# Side-chain changes at a nanobody interface with PhnH

The surface covered by the nanobody combined nonpolar helical side chains, parts of nearby strands and loops rich in charged residues. It belonged to PhnH, a phosphonate C-P lyase system protein from Alphaproteobacteria.

Target sequence: MDIGLDGGFADPVLQAQGSFRAIMDALANPGTPRQLVTPPSLHSSLPPGLASILLTLADHDTGLWLDDTLRADAGVLDFVNFHTGAGVVQEPGRAVFAFATGAAHLPRLDQFNLGTQEYPDRSTTIVLAVPALTGGERLITRGPGIKGHGHISPIGLLRDFVAQWSANRDLFPRGIDLLLVADGEVMGLPRSTRIEEGH

Starting nanobody (VHH) sequence: QVKLEESGGGLVQAGGSLRLSCAASGRTSSIILMGWFRQTPGKERELVAAISWRRGLTHYADSVKGRFTISRDNAKSTVYLQMNSLKPEDTAVYYCAALQKSPSELYWGPGTQVTVSS

The two are predicted to dock like this:
Amino acid sequence: MDIGLDGGFADPVLQAQGSFRAIMDALANPGTPRQLVTPPSLHSSLPPGLASILLTLADHDTGLWLDDTLRADAGVLDFVNFHTGAGVVQEPGRAVFAFATGAAHLPRLDQFNLGTQEYPDRSTTIVLAVPALTGGERLITRGPGIKGHGHISPIGLLRDFVAQWSANRDLFPRGIDLLLVADGEVMGLPRSTRIEEGH
Amino acid sequence: QVKLEESGGGLVQAGGSLRLSCAASGRTSSIILMGWFRQTPGKERELVAAISWRRGLTHYADSVKGRFTISRDNAKSTVYLQMNSLKPEDTAVYYCAALQKSPSELYWGPGTQVTVSS
């Protein structure tokens, strides 16, 4: 029985299978957009691309931080509980995954779980909806999974993003990872990816 | 914190079969997904097959559906790729990959060469 808020999308197995590919591909090739399989738009504030990633990665053992827009939407909370059973945490520093509908709703990166010296890999992955993955200012990327160098140009990144990301990179192997989502696509920016202002 | 090691690659004639294995060690308790990528020179790594760790749900690239089967043995923390009806186009280095809850970064094995001769 589907008491959920899926709005007629009936096959979570097919959705999960498609999203496995997109997420693994995006992480294997940082900075390269990959097409998600997304549910139909629900009458809620949860963008379909974020819903797809949440359904793929979260389970009952997962602490989720949700931005103020998502937390205020009872439909979103019902969706999370019904499909994943994941617990919603109030503090960014307790999150395994953090979901935000826009950069204006996201705290600075260093407010999340950065990991510890003993367990640097117990940290937050931030899933951030942005207006577009291309068309913004050009940034240069380097690191694992990138031949030589690459570039990205997302629109709607956080204030002082390059500086915040540089600070995050300096914590390596601690730090957070970032997934950018727009128009049913996802782009991975693992903590190991270096990002610089472009020219 | 997860270490992956592939085995089972080699040279095979077209139409033949190979079975790849990937053993995971270290912090395997937080694995969400495991899978196989392949890469030919000058191209991006291509996802071939993936399996969800807890539920065993599978995904295959269109180019291998019906010929390849991914499976897992959670007790041994091992994933397998059975590759049947191999074609020269399947020639590549095959990499095992794992995604954990945190970090959201793929862990990679060193790769194993698969060569399919015509």
């Amino acid at each position: 029985m589907d008491i959920g808020l899926d709005g007629g999308f009936a096959d979570p197995v097919l959705q999960a299978q498609g999203s496995f590919r997109a997420i693994m591909d995006a992480l294997a090739n940082p900075g390269t957009p990959r097409q998600l399989v997304t549910p139909p738009s629900l009458h809620s504030s949860l963008p379909p691309g974020l819903a797809s990633i949440l359904l793929t990665l979260a389970d009952h053992d997962t602490g989720l931080w949700l931005d103020d827009t998502l937390r205020a939407d009872a439909g979103v909370l019902d969706f999370v509980n019904f499909h994943t059973g994941a617990g919603v945490v109030q503090e960014p520093g307790r999150a395994v995954f953090a979901f935000a509908t826009g950069a204006a709703h996201l705290p600075r990166l260093d407010q999340f779980n950065l990991g510890t010296q003993e367990y640097p890999d117990r940290s937050t992955t931030i899933v951030l909806a942005v207006p577009a993955l291309t068309g913004g200012e050009r940034l240069i990327t380097r690191g694992p999974g990138i031949k030589g160098h690459g570039h990205i140009s997302p629109i709607g990144l956080l204030r002082d993003f390059v500086a915040q990301w540089s600070a995050n990179r300096d914590l390596f192997p601690r730090g957070i990872d970032l997934l950018l989502v727009a128009d049913g696509e996802v782009m991975g920016l693992p903590r190991s990816t270096r990002i610089e202002e472009g020219h | 914190q997860v270490k992956l090691e592939e085995s089972g690659g080699g040279l095979v004639q077209a139409g033949g079969s190979l079975r790849l294995s990937c053993a995971a060690s270290g912090r395997t308790s937080s694995i969400i997904l495991m899978g196989w990528f392949r890469q030919t020179p000058g191209k991006e790594r291509e996802l071939v097959a993936a399996i969800s760790w807890r539920r065993g749900l599978t995904h295959y690239a269109d180019s291998v559906k019906g010929r390849f089967t991914i499976s897992r043995d959670n007790a041994k923390s091992t994933v397998y790729l059975q590759m049947n009806s191999l074609k020269p186009e399947d020639t590549a280095v095959y990499y095992c990959a794992a995604l954990q809850k945190s970090p959201s970064e793929l862990y990679w094995g060193p790769g194993t060469q698969v060569t399919v001769s015509s």

All structures and shifts in binding were computed, not measured. Each round altered the running best, and residues were numbered sequentially along each chain, without an antibody numbering scheme.

## 1. Lys101Arg

Lys101Arg, in CDR3, appeared to improve predicted binding over the starting design. The nanobody previously had no reliable placement, whereas Arg101 now rested against target Phe97. Arginine's flat guanidinium group may have suited the aromatic ring better than lysine's amine. The variant became the running best.

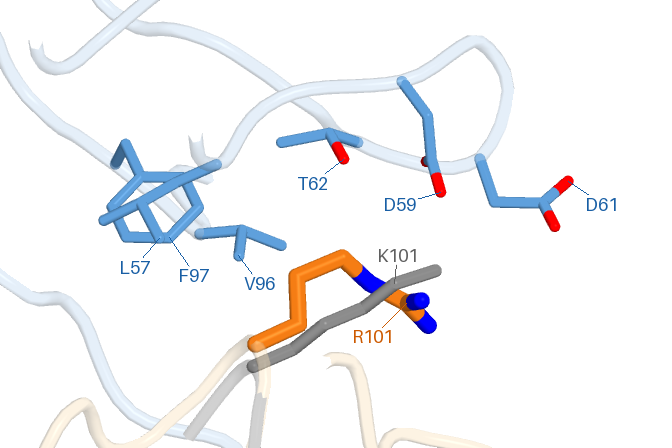
Lys101Arg near target Asp59, Val96 and Phe97, with the old side chain gray, the new one orange and target residues blue. In every panel, a dashed line is a polar contact in that particular model; some don't hold up in repeat predictions, and the text doesn't count them.

## 2. Ser29Asp

With Ser29Asp in CDR1, the binder's hold was predicted to loosen sharply. Ser29 had made no consistent target contact, yet the variant could not be placed with confidence. The contacts did not explain the loss, and serine was retained.

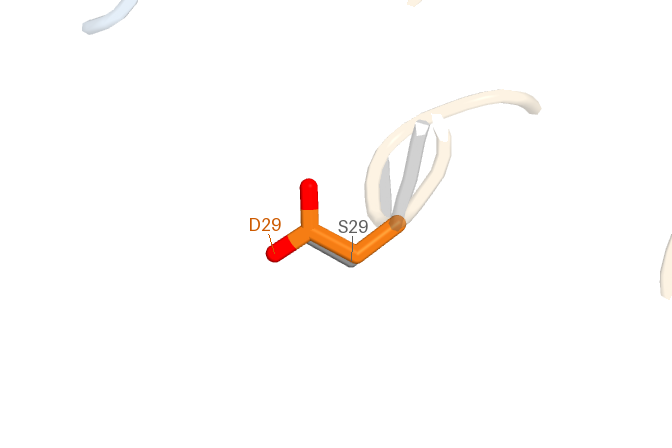
Ser29Asp, with no target residue close enough to draw.

## 3. Glu105Asp

In the Glu105Asp variant, modelled recognition of the target was far poorer. Glu105, in CDR3, had lain against target Pro190 and hydrogen-bonded to target Ser192, close to the like charge of target Asp177. The variant had no dependable pose. Aspartate, one methylene shorter, may have lost the useful contacts while retaining the repulsion. Glutamate stayed.

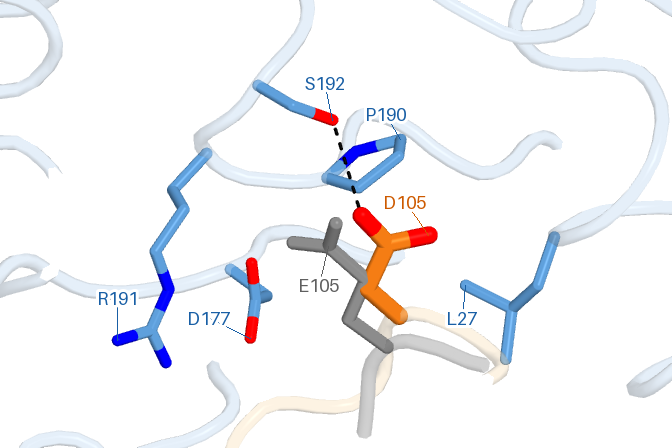
Glu105Asp near target Asp177, Pro190 and Ser192.

## 4. His59Asp

His59Asp, in CDR2, improved computed binding and was carried forward. Histidine had contacted target Gln17 and Arg21, while aspartate kept only Gln17. Elsewhere, binder Arg54 gained a hydrogen bond to target His60, and binder Leu99 and Ser104 settled against target Leu27 and Asp177, respectively. A negative charge near target Arg21 plausibly helped, although no salt bridge to it formed in this model.

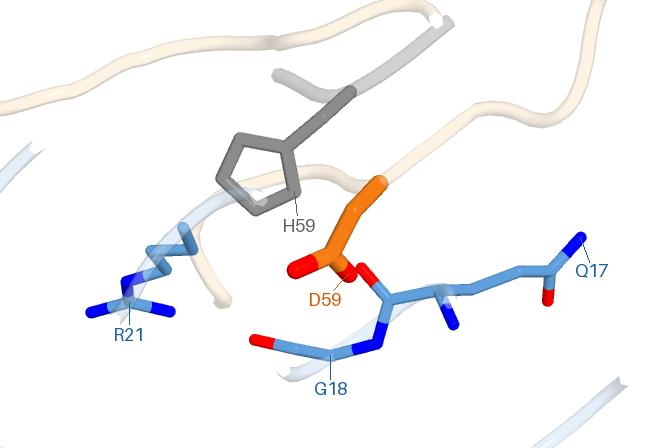
His59Asp beside target Gln17, Gly18 and Arg21.

## 5. Arg101Pro + Ser102Ala + Pro103Ser + Ser104Thr

With Arg101Pro + Ser102Ala + Pro103Ser + Ser104Thr present, the hold on PhnH was expected to weaken greatly. In this CDR3 stretch, Arg101 had formed a salt bridge with target Asp59, Ser102 had hydrogen-bonded to target Asp121 and Ser123, and Pro103 had met target Asp121 and Arg191. Ser104 had touched target Leu27 and hydrogen-bonded to target Thr125 and Asp177.

No credible pose remained, and the set was discarded. Removing a charge and a hydroxyl while relocating a proline probably disturbed both the loop's bonding and its shape, but no single change could be blamed.

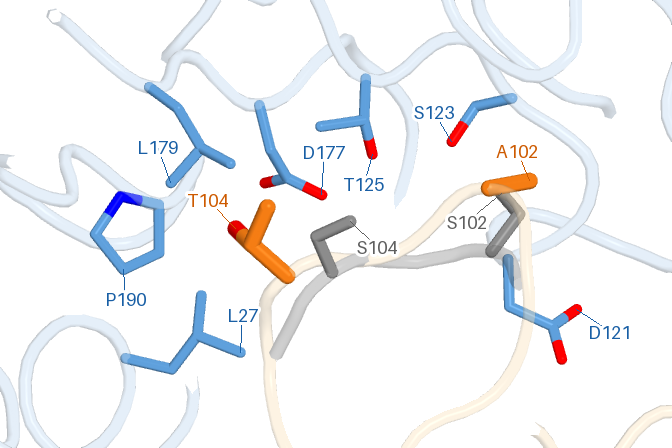
Ser104Thr and Ser102Ala with target Leu27, Asp121, Ser123, Thr125 and Asp177.

## 6. Leu33His + Leu57Phe + Arg101Leu + Glu105Gln

In the Leu33His + Leu57Phe + Arg101Leu + Glu105Gln variant, predicted recognition was much poorer. Binder Leu33 in CDR1 had covered target Phe20 and Met24, and binder Leu57 in CDR2 had also met Phe20. The set put a polar ring and extra bulk at this nonpolar patch, removed the charge paired with target Asp59 and altered the partner of target Ser192. Any of these might explain why placement became uncertain, and none was kept.

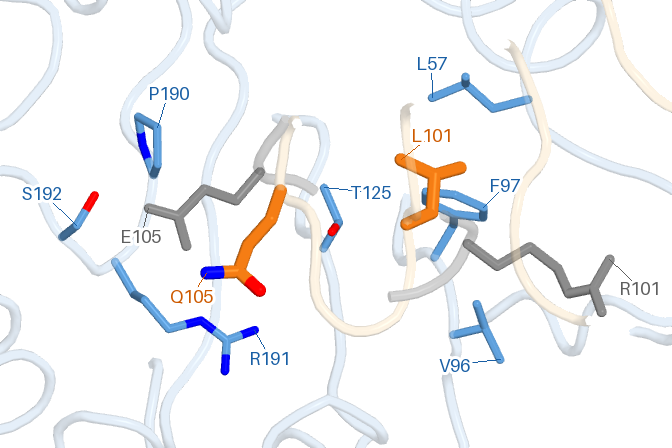
Arg101Leu and Glu105Gln, laid onto the earlier design's pose, near target Val96, Phe97, Pro190 and Ser192.

## 7. Ile51Leu

Ile51Leu, in CDR2, appeared to strengthen modelled binding and joined the running best. Isoleucine had lacked a stable target contact, whereas leucine grazed target Phe20. Binder Leu57 also gained contact with target Leu5, while binder Arg54 lost its hydrogen bond to target His60. Because the new direct contact was so light, the different branching may have acted by adjusting the loop.

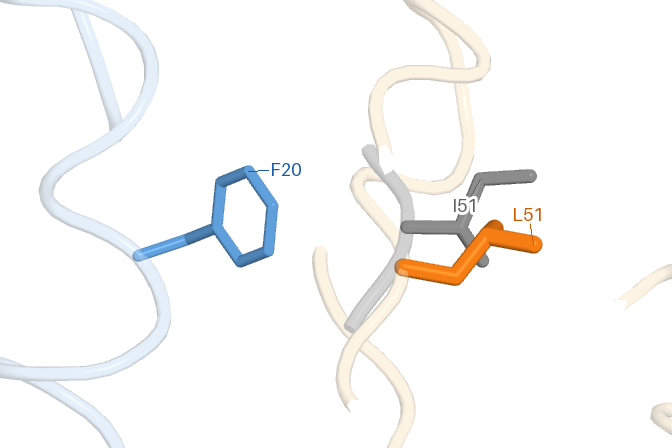
Ile51Leu beside target Phe20.

## 8. Leu106Ser

With Leu106Ser in CDR3, the binder's grip was predicted to loosen greatly. Leucine had spanned target Met24, Leu27 and Ala28, but serine reached only Met24. The pose shifted, bringing new contacts with target Glu118, Val96 and Leu27 while separating binder Ser52 from target Phe20 and binder Leu57 from target Leu5. A small polar side chain probably could not cover this hydrophobic helix face, and leucine was retained.

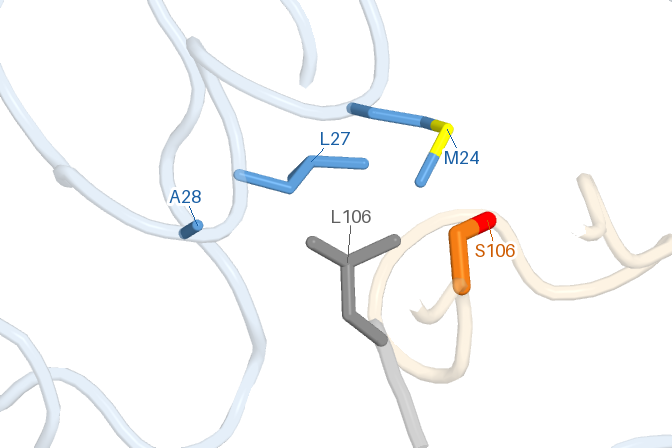
Leu106Ser against target Met24, Leu27 and Ala28.

## 9. Ile32Ala + Leu33Gln + Gly56Trp + Ser102Phe

In the Ile32Ala + Leu33Gln + Gly56Trp + Ser102Phe variant, computed recognition was far poorer. Binder Ile32 and Leu33 had supplied nonpolar contacts, the first to target Leu57 and the second to target Phe20 and Met24. Binder Gly56 had skimmed target Gly4, and binder Ser102 had bonded to target Asp121 and Ser123. Reduced hydrophobic coverage and two bulky rings could together account for the lack of a settled pose. The running best stood.

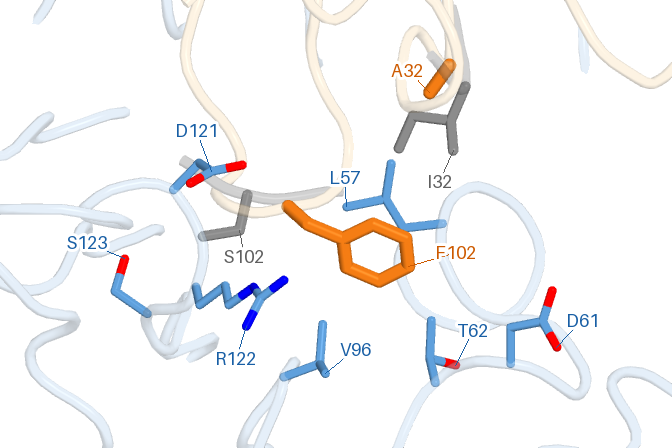
Ser102Phe and Ile32Ala with target Leu57, Val96, Asp121 and Ser123.

## 10. Leu33Val + Gly35Phe + Gly56Tyr + Thr58Tyr

Leu33Val + Gly35Phe + Gly56Tyr + Thr58Tyr severely impaired predicted binding and was dropped. Valine shortened the CDR1 side chain facing target Phe20 and Met24. Binder Gly35, Gly56 and Thr58 had only brushed target Met24, Gly4 and Phe20, respectively, and the variant gave no trustworthy complex. Crowding or the loss of glycine's backbone freedom may have contributed, although the changes were not tested separately.

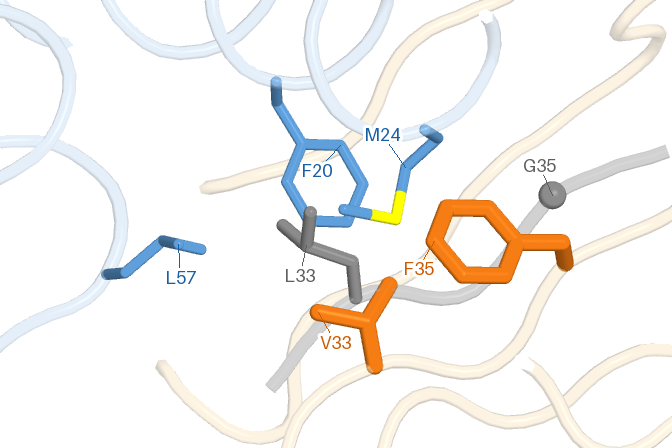
Leu33Val and Gly35Phe near target Phe20, Met24 and Leu57.

## 11. Ser102Thr

With Ser102Thr in CDR3, the binder's hold was expected to tighten, and the change was adopted. Threonine kept the hydrogen bond to the backbone of target Asp121 and lost those to target Ser123. Both it and binder Arg101 gained contact with target Val96, while binder Leu57 left target Leu5. The added methyl group may have supplied enough nonpolar packing to outweigh the lost bonds.

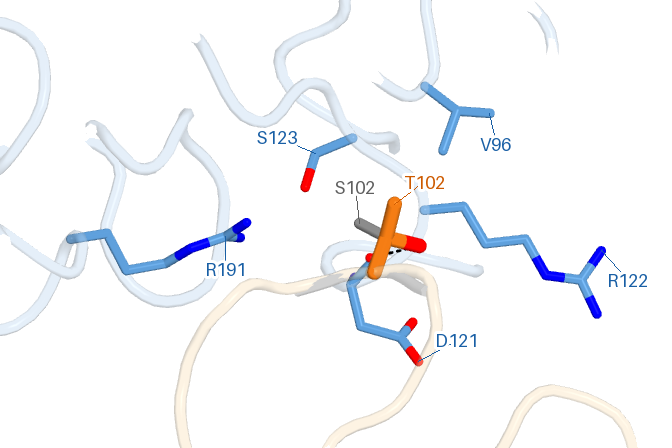
Ser102Thr among target Val96, Asp121 and Ser123.

## 12. Thr58Lys

In the Thr58Lys variant, modelled recognition was essentially unchanged. Both side chains made only glancing contact with target Phe20, suggesting that this CDR2 position could accommodate a flexible, charged residue without benefiting from it. The running best kept threonine.

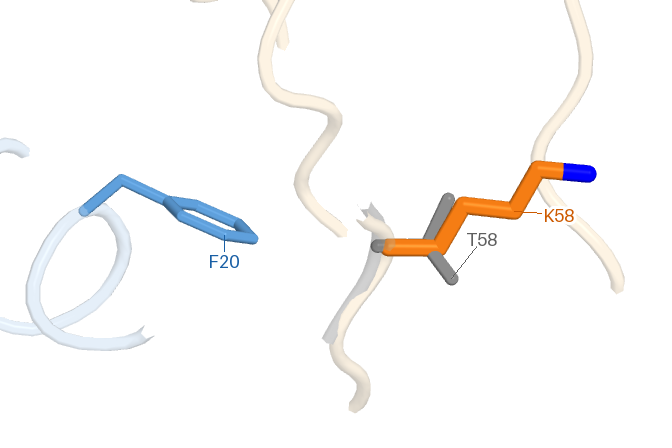
Thr58Lys beside target Phe20.

## 13. Ile32Met

Ile32Met, in CDR1, appeared to impair computed binding and was not kept. Both residues lay against target Leu57, so the contacts alone did not explain the decline. Branched isoleucine may have offered a firmer surface than flexible methionine.

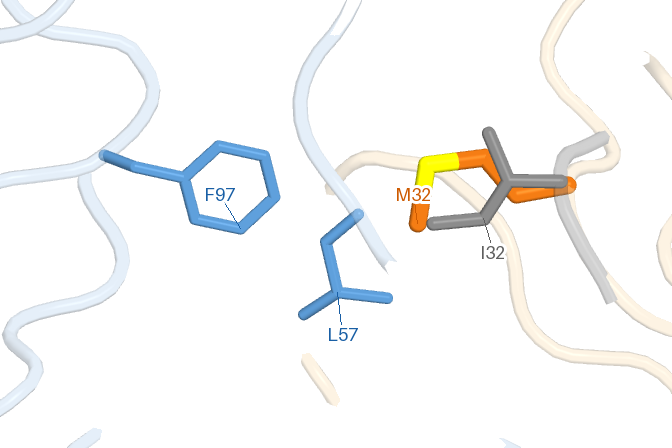
Ile32Met near target Leu57 and Phe97.

## 14. Ser52His + Arg54Ser + Thr58Lys + Gln100Leu

Provided Ser52His + Arg54Ser + Thr58Lys + Gln100Leu was present, the hold on the target was predicted to tighten. In CDR2, His52 preserved contact with target Phe20 and added a hydrogen bond to the backbone of target Thr56. Ser54 gave up arginine's salt bridge with target Asp59, and Lys58 still only grazed target Phe20. In CDR3, Leu100 lost glutamine's faint contact with target Asp121.

Histidine's longer reach was a plausible source of the gain, but no variant isolated it. All four changes entered the running best.

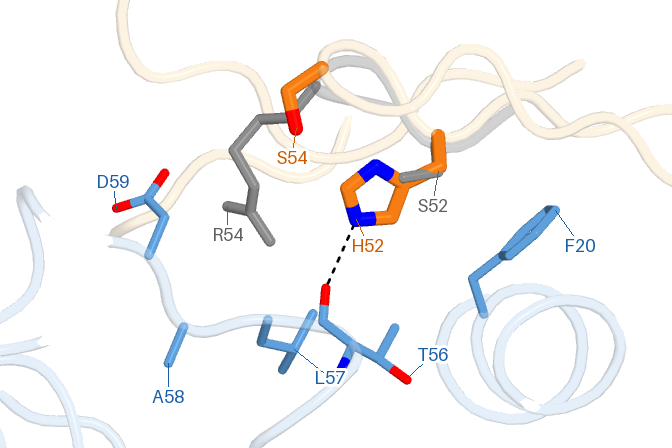
Arg54Ser and Ser52His with target Phe20, Thr56 and Asp59.

## 15. Ile32Leu

In the Ile32Leu variant, predicted recognition was intact but no better, so isoleucine stayed. Leucine maintained the contact with target Leu57, and binder His52 gained packing against target Thr56. Together with the methionine result, this suggested a preference for a branched aliphatic side chain here.

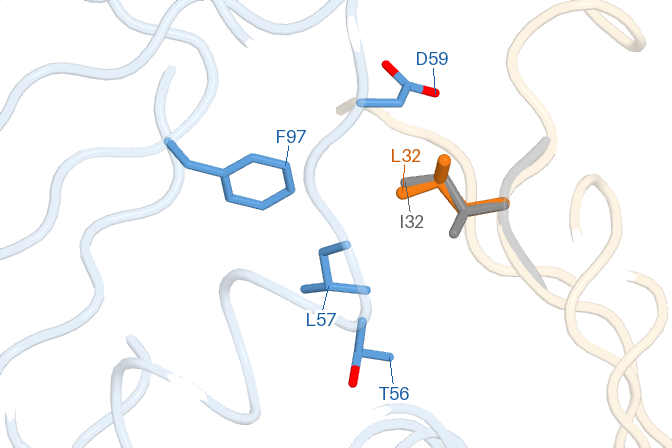
Ile32Leu near target Thr56, Leu57 and Phe97.

## 16. Leu51Ile + Asp59His + Arg101Lys + Thr102Ser

Leu51Ile + Asp59His + Arg101Lys + Thr102Ser, which restored four starting residues, greatly impaired modelled binding and was rejected. Binder His59 touched target Gln17, Phe20 and Arg21 but lacked the salt bridge that aspartate had by then formed with Arg21. Binder Lys101 still paired with target Asp59, yet neither it nor Ser102 reached target Val96. Binder Ile51 and Leu47 lost touch with target Phe20 and Asp25, respectively.

Gains such as binder Ile32 meeting target Phe97 apparently did not compensate. The result was consistent with the earlier benefit of each forward change.

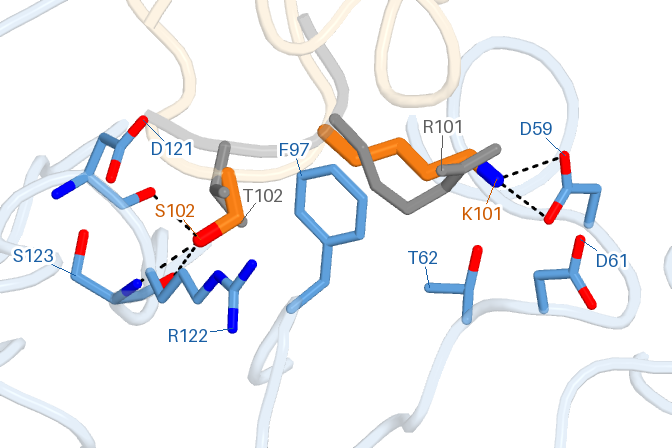
Arg101Lys and Thr102Ser near target Asp59, Phe97, Asp121 and Ser123.

## 17. Glu105Asn

With Glu105Asn, the binder's hold was expected to loosen, and glutamate was retained. Asparagine lost the hydrogen bond to target Ser192 and scarcely reached target Pro190. Binder Ser104 gained a backbone hydrogen bond to target Thr125 but lost packing against target Asp177. The decline was milder than with aspartate in an earlier design, suggesting that shortening was costly, and more so with a negative charge.

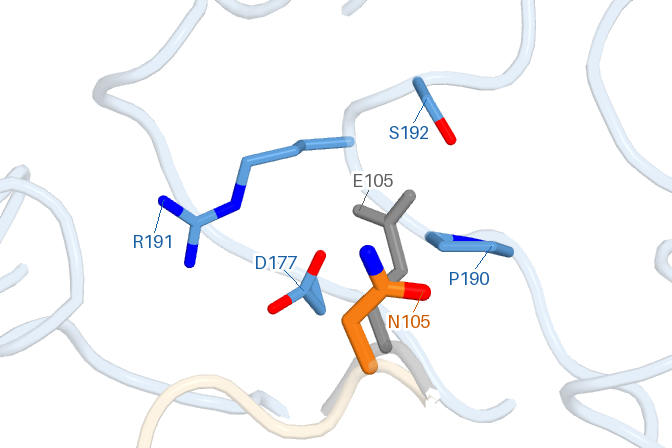
Glu105Asn near target Asp177, Pro190 and Ser192.

## The final design and what the target favored

The overall best design came from round 14, with a confidently modelled interface and far better predicted binding than the start. It carried Ile51Leu + Ser52His + Arg54Ser + Thr58Lys + His59Asp + Gln100Leu + Lys101Arg + Ser102Thr.

Final sequence: QVKLEESGGGLVQAGGSLRLSCAASGRTSSIILMGWFRQTPGKERELVAALHWSRGLKDYADSVKGRFTISRDNAKSTVYLQMNSLKPEDTAVYYCAALLRTPSELYWGPGTQVTVSS

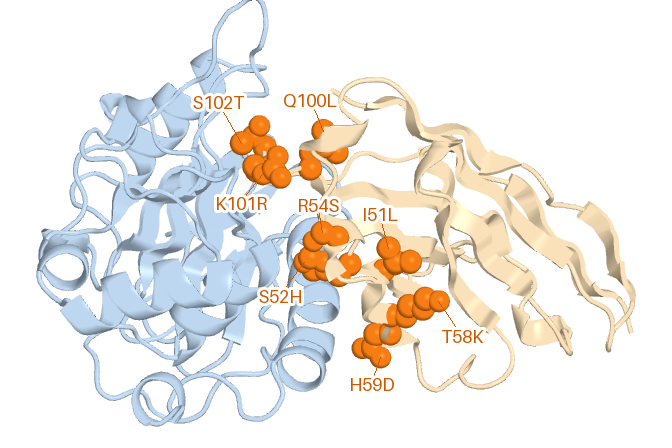
The final complex, with the target pale blue, the binder pale orange and side chains that differ from the start as orange spheres.

The predictions favored nonpolar coverage of target Phe20, Met24, Leu27 and Ala28. Binder Leu106 had the clearest support, and was joined there by Leu33, Leu57, Leu99 and framework Phe37 and Trp108. Isoleucine or leucine at binder position 32 suited target Leu57, and leucine was preferred at binder position 51.

Around this patch, the models favored binder Asp59 opposite target Arg21, and binder Arg101 against target Asp59 and Val96. Polar residues that both packed and hydrogen-bonded completed the interface: binder Thr102 at target Val96 and Asp121, and binder Glu105 at target Pro190 and Ser192. Binder His52 and Ser104 played similar roles, although neither was tested alone.

The predictions argued against shortening binder Glu105, placing a small polar residue at position 106, or introducing aspartate at 29 or methionine at 32. They also disfavored combinations that rewrote the middle of CDR3 or replaced Leu33 while adding bulky aromatic residues.